Side-chain replacements in a nanobody designed against a DUF3151 protein

The target is a DUF3151 domain-containing protein from Actinomycetota.

Target sequence: MSDEALVDALSQAVISGRRDAVAAVVADWPRHLAGWACLGDLGRDPMESYAAYRVGYHRGLDRLRQSGWRGSGYVRWQHPTNRGFLRSLAGLARIADLIGEQDEAERCELFLHQLDPGWSHTLLEEST

Starting nanobody, numbered sequentially along the chain: QVQLVESGGGLVQPGRSLRLSCAASGYTVSYGYTAWYRQAPGKQRELVASIFASGYINYADSVKGRFTISRDNGKNTVYLQMNSLKPEDTAVYYCNVGFYSYWGQGTQVTVSS

Structure prediction before any mutation:
Amino acid sequence: MSDEALVDALSQAVISGRRDAVAAVVADWPRHLAGWACLGDLGRDPMESYAAYRVGYHRGLDRLRQSGWRGSGYVRWQHPTNRGFLRSLAGLARIADLIGEQDEAERCELFLHQLDPGWSHTLLEEST
Amino acid sequence: QVQLVESGGGLVQPGRSLRLSCAASGYTVSYGYTAWYRQAPGKQRELVASIFASGYINYADSVKGRFTISRDNGKNTVYLQMNSLKPEDTAVYYCNVGFYSYWGQGTQVTVSS
């Protein structure tokens, strides 16, 4: 399955609210970061969302470091390959805030702006 | 396509009540996350209330005890009951589903004497 076809399938499952369909895609492709972000979007409670976003975030960091990222390079939203990671980090920031983990929420927000100096949560609204 | 239609806003005196509705199509509110946000002129959009598929509910501190979020799965609609309204509640209220994914056009709530 091509990456575009996978992203399209995930988008349709999220639109229809098909959490089981998204979970099936993630089970088949557990390193696909957008899949984890989508699963987080469909969390049945805050902790399901938190866990899924956390996985997308950590796998995204692994991928960046394996690609030579050394902690200071930009990871910009304008490049589609970065979006699964950035969505996961943004979701994690929101859930951390919701559950009262304020230090983690702030860390995630600062990190988003370090990665993409032009970051705004409205970017998530425009792409969907 | 996902569409969200907010309604129920208006001009009311302090201490009165309003009930906002968010009717969804193309998205099943019982399967996911739905939230109400508000934005006053010159301010950032802020979370007011949210409800997860499980029924877990969260409120902003400024509205706890006054506002109640609920949903009617049969009508695919989420509500915000706003009691004891204050001038500081004046804002455009937005319905949001899927975290950042889909937003309604908003409904104006004005609380003034």
């Amino acid at each position: 399955m091509s990456d575009e076809a996978l992203v399209d399938a995930l988008s349709q499952a999220v639109i229809s609210g098909r959490r089981d369909a998204v979970a099936a895609v993630v089970a088949d492709w557990p390193r696909h970061l957008a899949g984890w972000a989508c699963l987080g979007d469909l969390g049945r409670d805050p902790m399901e969302s938190y866990a899924a976003y956390r996985v997308g975030y950590h796998r995204g960091l692994d991928r960046l470091r394996q690609s030579g990222w050394r902690g200071s390079g930009y990871v910009r939203w304008q490049h589609p390959t970065n979006r699964g990671f950035l969505r996961s980090l943004a979701g994690l920031a929101r859930i951390a805030d919701l559950i009262g983990e304020q230090d983690e929420a702030e860390r995630c927000e600062l990190f988003l702006h370090q990665l993409d100096p032009g970051w705004s949560h409205t970017l998530l609204e425009e792409s969907t | 396509q996902v569409q969200l239609v907010e309604s129920g806003g208006g001009l009311v005196q302090p201490g009165r009540s309003l009930r906002l509705s968010c009717a969804a199509s193309g998205y099943t509110v019982s399967y996911g996350y739905t939230a109400w946000y508000r934005q006053a002129p010159g301010k950032q959009r802020e979370l007011v209330a949210s409800i997860f598929a499980s029924g877990y509910i969260n409120y902003a501190d400024s509205v706890k005890g006054r506002f109640t979020i609920s949903r009617d799965n049969g009508k695919n609609t989420v509500y915000l009951q706003m009691n004891s309204l204050k001038p500081e509640d004046t804002a455009v209220y937005y319905c949001n589903v899927g975290f950042y994914s889909y937003w309604g056009q908003g409904t104006q709530v004005t609380v003034s004497s």

All structures and binding outcomes here are computer predictions rather than measurements.

For the Thr28Leu/Ser54Glu variant, we would expect weaker binding than for the starting design. Thr28 in CDR1 has no lasting contact, whereas Ser54 in CDR2 hydrogen-bonds to the backbone of target Arg44. Glutamate may be unwelcome beside target Asp45, but the variant cannot be placed reliably and neither replacement is tested alone.

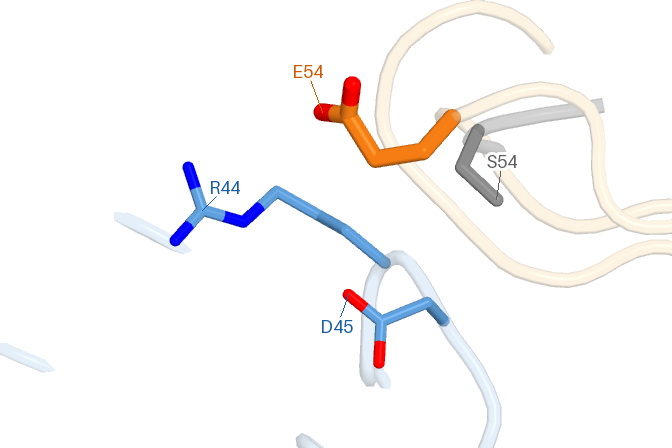
Ser54Glu near target Arg44 and Asp45, with the old side chain gray, the new one orange and target residues blue. The close-ups each come from a single predicted structure, whose polar contacts are dashed; some don't hold up in repeat predictions, and the text doesn't count them.

The Tyr31Ile variant's affinity is estimated to be lower than that of the starting design. Tyr31 in CDR1 only grazes target Gly17 and Leu42, yet with isoleucine no dependable binding mode emerges. Such light contacts do not explain the loss.

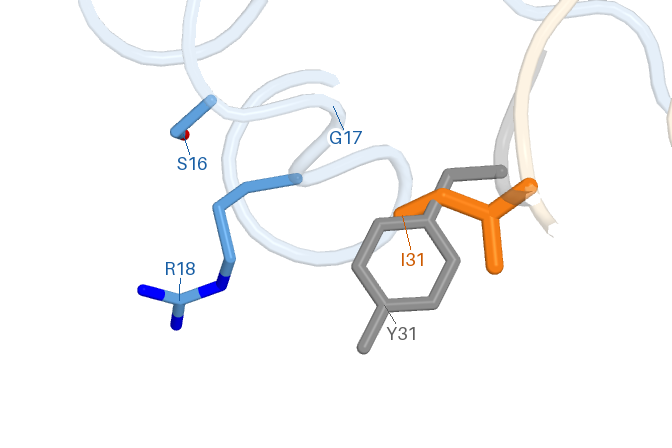
Tyr31Ile, overlaid on the earlier pose, near target Ser16, Gly17 and Arg18.

In the Tyr27Lys/Gly98Pro variant, the predicted association is weaker than in the starting design. Tyr27 in CDR1 brushes target Leu42, and Gly98 in CDR3 brushes target Asp41. The variant's position is uncertain; the added charge or proline's constraint on the backbone could be responsible.

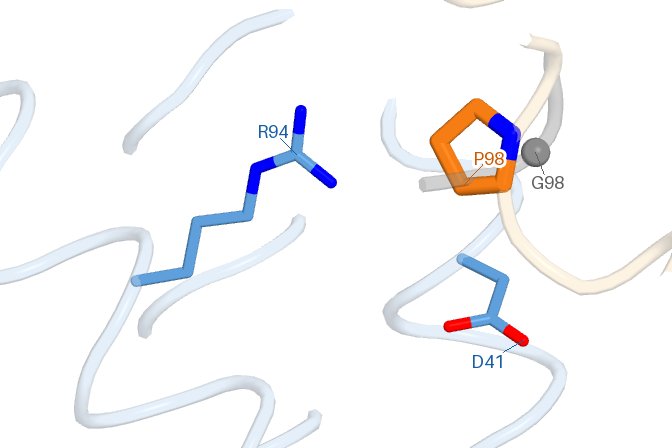
Gly98Pro, overlaid on the earlier pose, near target Asp41 and Arg94.

For the Phe52Ile/Tyr56Gly variant, we would expect weaker binding than for the starting design. In CDR2, Phe52 lies against target Arg44, Asp45, Pro46 and Leu98, and Tyr56 also covers Pro46. Removing both rings leaves no well-defined complex, suggesting that this patch needs broad side chains.

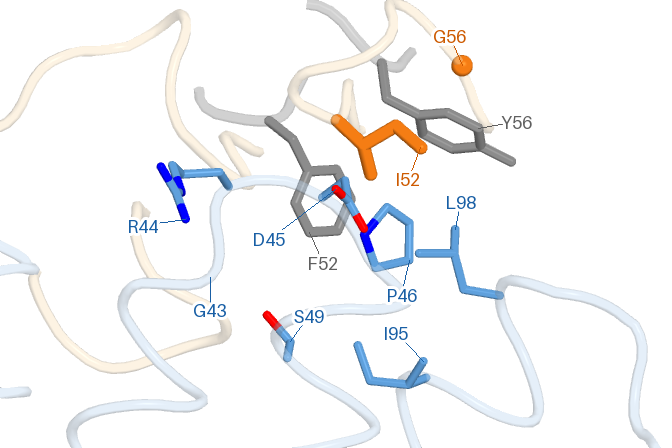
Phe52Ile and Tyr56Gly near target Arg44, Asp45, Pro46 and Leu98.

The Ser101Tyr variant's affinity is estimated to be much higher than that of the starting design. Ser101 in CDR3 offers only a backbone hydrogen bond to target Thr128. Tyrosine settles against target Val14, Asp41 and Thr128 and hydrogen-bonds to Asp41, apparently satisfying a partly nonpolar, partly charged site. This becomes the best design so far.

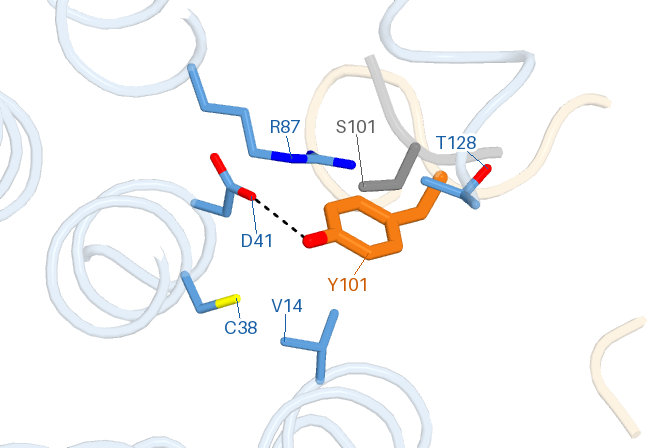
Ser101Tyr among target Val14, Asp41, Arg87 and Thr128.

In the Val29Ile/Ala53Gly/Tyr102Leu variant, the predicted association is weaker than in the best design so far. Position 29 in CDR1 stays out of contact, Gly53 in CDR2 trades packing against target Arg44 for a backbone hydrogen bond, and Leu102 in CDR3 loses tyrosine's light touch on target Ile15. The nanobody also shifts and its Tyr101 parts from target Asp41, which may account for the decline.

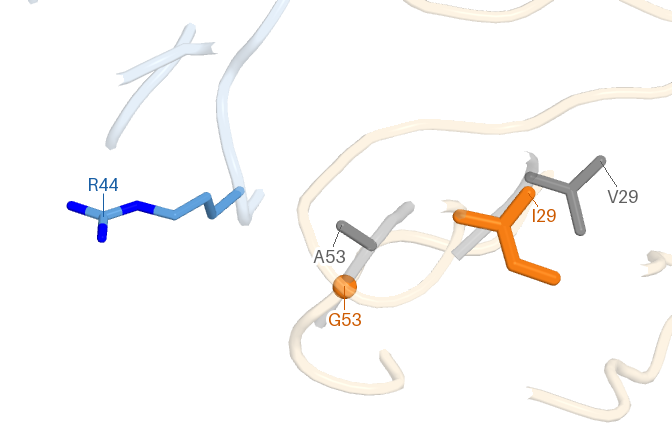
Ala53Gly and Val29Ile, with target Arg44.

For the Tyr101Phe variant, we would expect much weaker binding than for the best design so far. The ring still meets target Val14 and Asp41 and exchanges Thr128 for Cys38, but it cannot hydrogen-bond to Asp41. Since only the hydroxyl is removed, that group appears central to tyrosine's advantage.

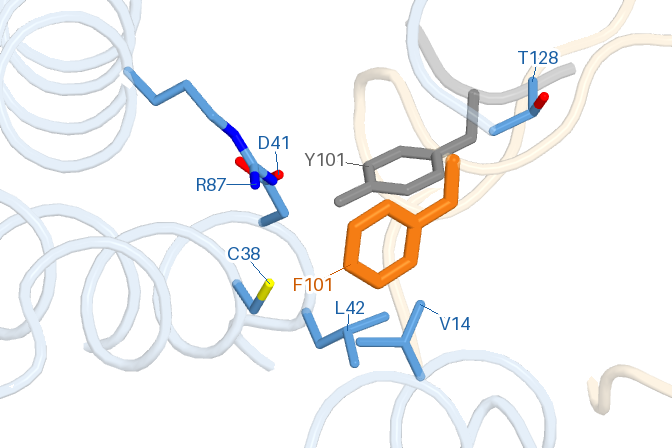
Tyr101Phe near target Val14, Cys38, Asp41 and Thr128.

The Ala53Gly/Tyr100His variant's affinity is estimated to be far lower than that of the best design so far. Gly53 again replaces packing with a backbone hydrogen bond to target Arg44. In CDR3, Tyr100 rests against target Leu124 and Glu125, while histidine keeps only Leu124. Both replacements shed contact surface, but their effects cannot be separated.

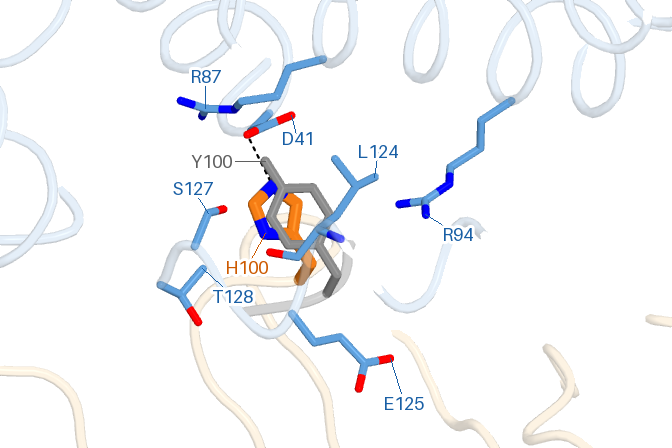
Tyr100His near target Leu124 and Glu125.

In the Phe99Gly/Tyr100Arg variant, the predicted association is much weaker than in the best design so far. Phe99 in CDR3 nestles against target Asp41, Arg94 and Ile95, whereas glycine merely skims Asp41. Arg100 reaches target Asp41 and hydrogen-bonds to the Leu124 backbone, but brings its positive charge close to target Arg87. The missing ring and the repulsion are both plausible costs.

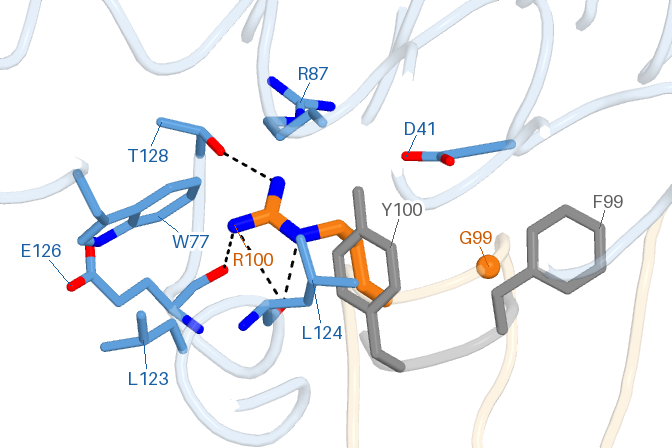
Tyr100Arg and Phe99Gly near target Asp41, Arg87 and Leu124.

For the Val29Ile/Gly98Ala/Tyr100His variant, we would expect stronger binding than for the best design so far. Positions 29 and 98 have no lasting contact before or after, and His100 again retains target Leu124 without Glu125. The contacts do not explain the gain, although alanine might steady CDR3. Histidine is evidently acceptable in this combination, and all three replacements are kept.

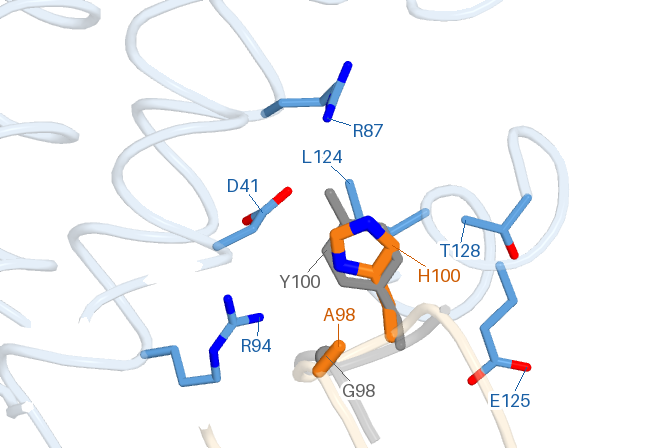
Tyr100His and Gly98Ala near target Asp41, Leu124 and Glu125.

The Ser50Ile/Phe52Tyr/Tyr101Ile variant's affinity is estimated to be far lower than that of the best design so far, and its placement is unresolved. Ser50 in CDR2 grazes target Leu98, and Phe52 covers the patch around target Pro46, so larger residues might crowd them. Isoleucine also cannot reproduce Tyr101's hydrogen bonds, which by now reach target Arg87 as well as Asp41.

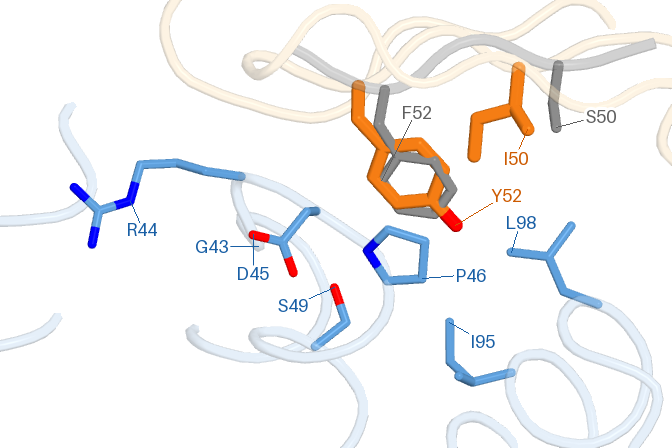
Phe52Tyr and Ser50Ile near target Arg44, Pro46 and Leu98.

In the Tyr56Ala variant, the predicted association is much weaker than in the best design so far. Tyrosine lies against target Pro46, which alanine scarcely reaches. Aromatic rings pair well with proline, and this single replacement suggests that the pairing matters here.

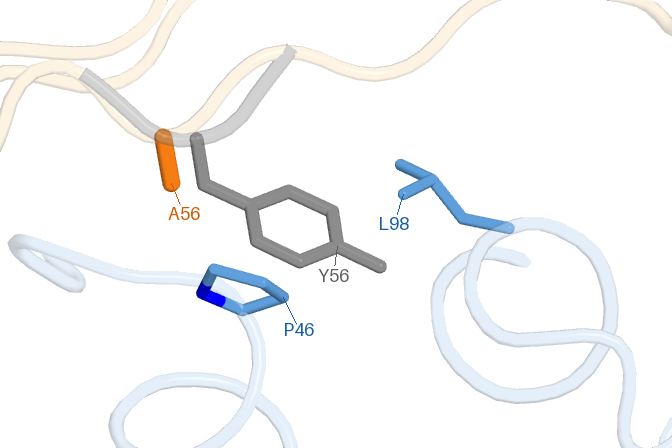
Tyr56Ala near target Pro46 and Leu98.

For the Gly32Val/Tyr102Leu variant, we would expect stronger binding than for the best design so far. In CDR1, Gly32 brushes target Gly43, while valine brushes Gly17 and Leu42 instead. Leu102 makes less contact with target Ile15 than tyrosine does, and the nanobody's Tyr31 leaves Gly17. However, Tyr101 gains contact with target Ser11 and Ile15, so the benefit may be indirect. Both replacements are carried forward.

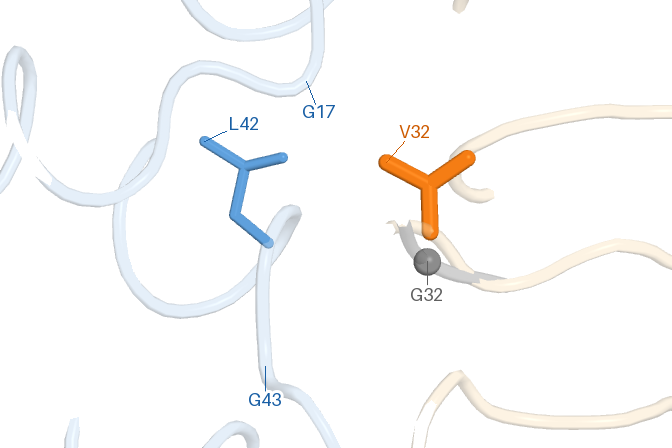
Gly32Val near target Gly17, Leu42 and Gly43.

The Ser54Gly/Leu102Gln variant's affinity is estimated to be lower than that of the best design so far. Gly54 preserves the backbone pairing with target Arg44 but loses serine's additional hydrogen bond and its contact with target Asp45. The neighboring Ala53 also loses a backbone bond to Arg44, and polar Gln102 leaves target Ile15. Either site could contribute.

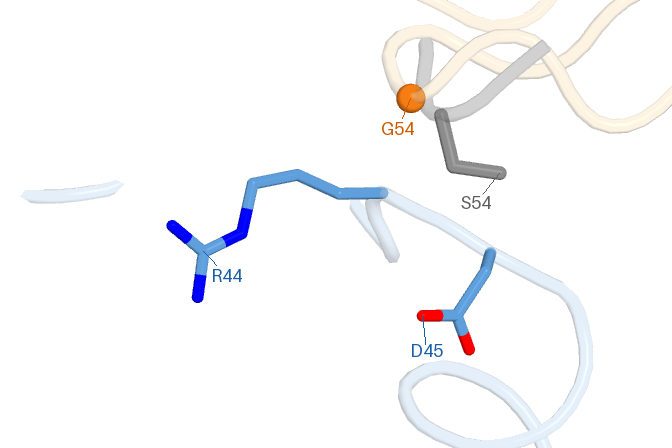
Ser54Gly beside target Arg44 and Asp45.

In the Ala53Gly/Leu102Phe variant, the predicted association is stronger than in the best design so far. Gly53 gives up packing against target Arg44 while retaining the backbone bond, and Phe102 sits firmly against target Ile15, which leucine only grazes. The nanobody's Tyr27 now meets target Ile15 and Gly17 and hydrogen-bonds to the Val14 backbone, though Tyr101 leaves Ser11. Fuller coverage of this nonpolar patch may explain the gain, and both replacements are kept.

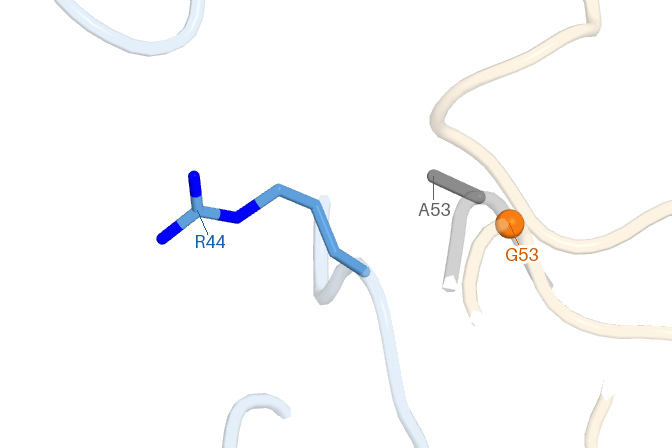
Ala53Gly beside target Arg44.

For the His100Tyr/Tyr101Ser/Phe102Tyr variant, we would expect much weaker binding than for the best design so far. Tyr100 gains hydrogen bonds to target Arg94 and His121, and Tyr102 exchanges Ile15 packing for a bond to the target's Val14 backbone. Ser101 still hydrogen-bonds to target Asp41 but loses the ring's packing and the Arg87 bond. The nanobody's Tyr27 and Asn58 also lose bonds to the target backbone. The new polar contacts apparently cannot offset these losses.

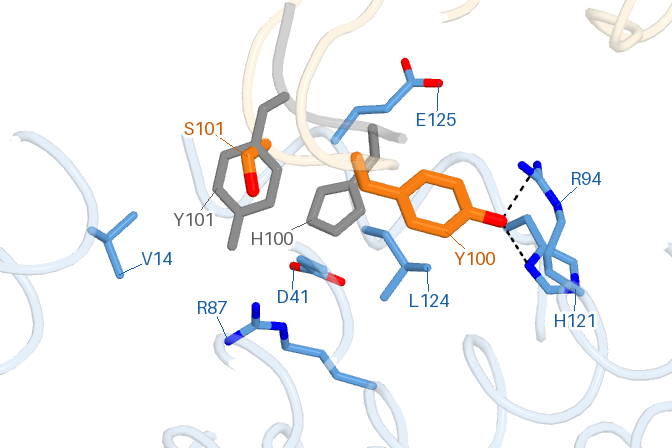
His100Tyr and Tyr101Ser near target Val14, Asp41, Arg87, Arg94 and His121.

The best design overall carries Val29Ile, Gly32Val, Ala53Gly, Gly98Ala, Tyr100His, Ser101Tyr and Tyr102Phe. It has a confidently modelled interface and is predicted to bind much more strongly than the starting design.

Final sequence: QVQLVESGGGLVQPGRSLRLSCAASGYTISYVYTAWYRQAPGKQRELVASIFGSGYINYADSVKGRFTISRDNGKNTVYLQMNSLKPEDTAVYYCNVAFHYFWGQGTQVTVSS

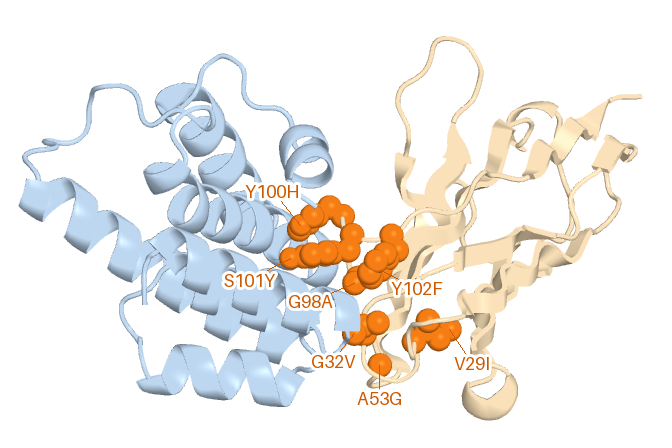
The final complex, with the target pale blue, the nanobody pale orange and side chains that differ from the start as orange spheres.

The predictions most clearly favor tyrosine at nanobody position 101, with a ring to meet target Val14 and a hydroxyl for Asp41 and Arg87, and a large aromatic residue at 56 over target Pro46. With support only from combined replacements, they favor Phe52 around target Pro46 and Leu98, Phe99 against Arg94 and Ile95, Phe102 and Tyr27 at Ile15, and Ser54 bonded to the Arg44 backbone. Positions 53 and 100 depend on context. The framework's Arg45 forms a salt bridge with target Glu125 in both the starting and final models, but is never varied.

The predictions disfavor removing either the ring or the hydroxyl at 101, shortening Tyr56, or putting isoleucine in place of Tyr31 despite its light contacts. Less certainly, they argue against a positive charge near target Arg87, a negative charge near target Asp45, and proline at nanobody position 98.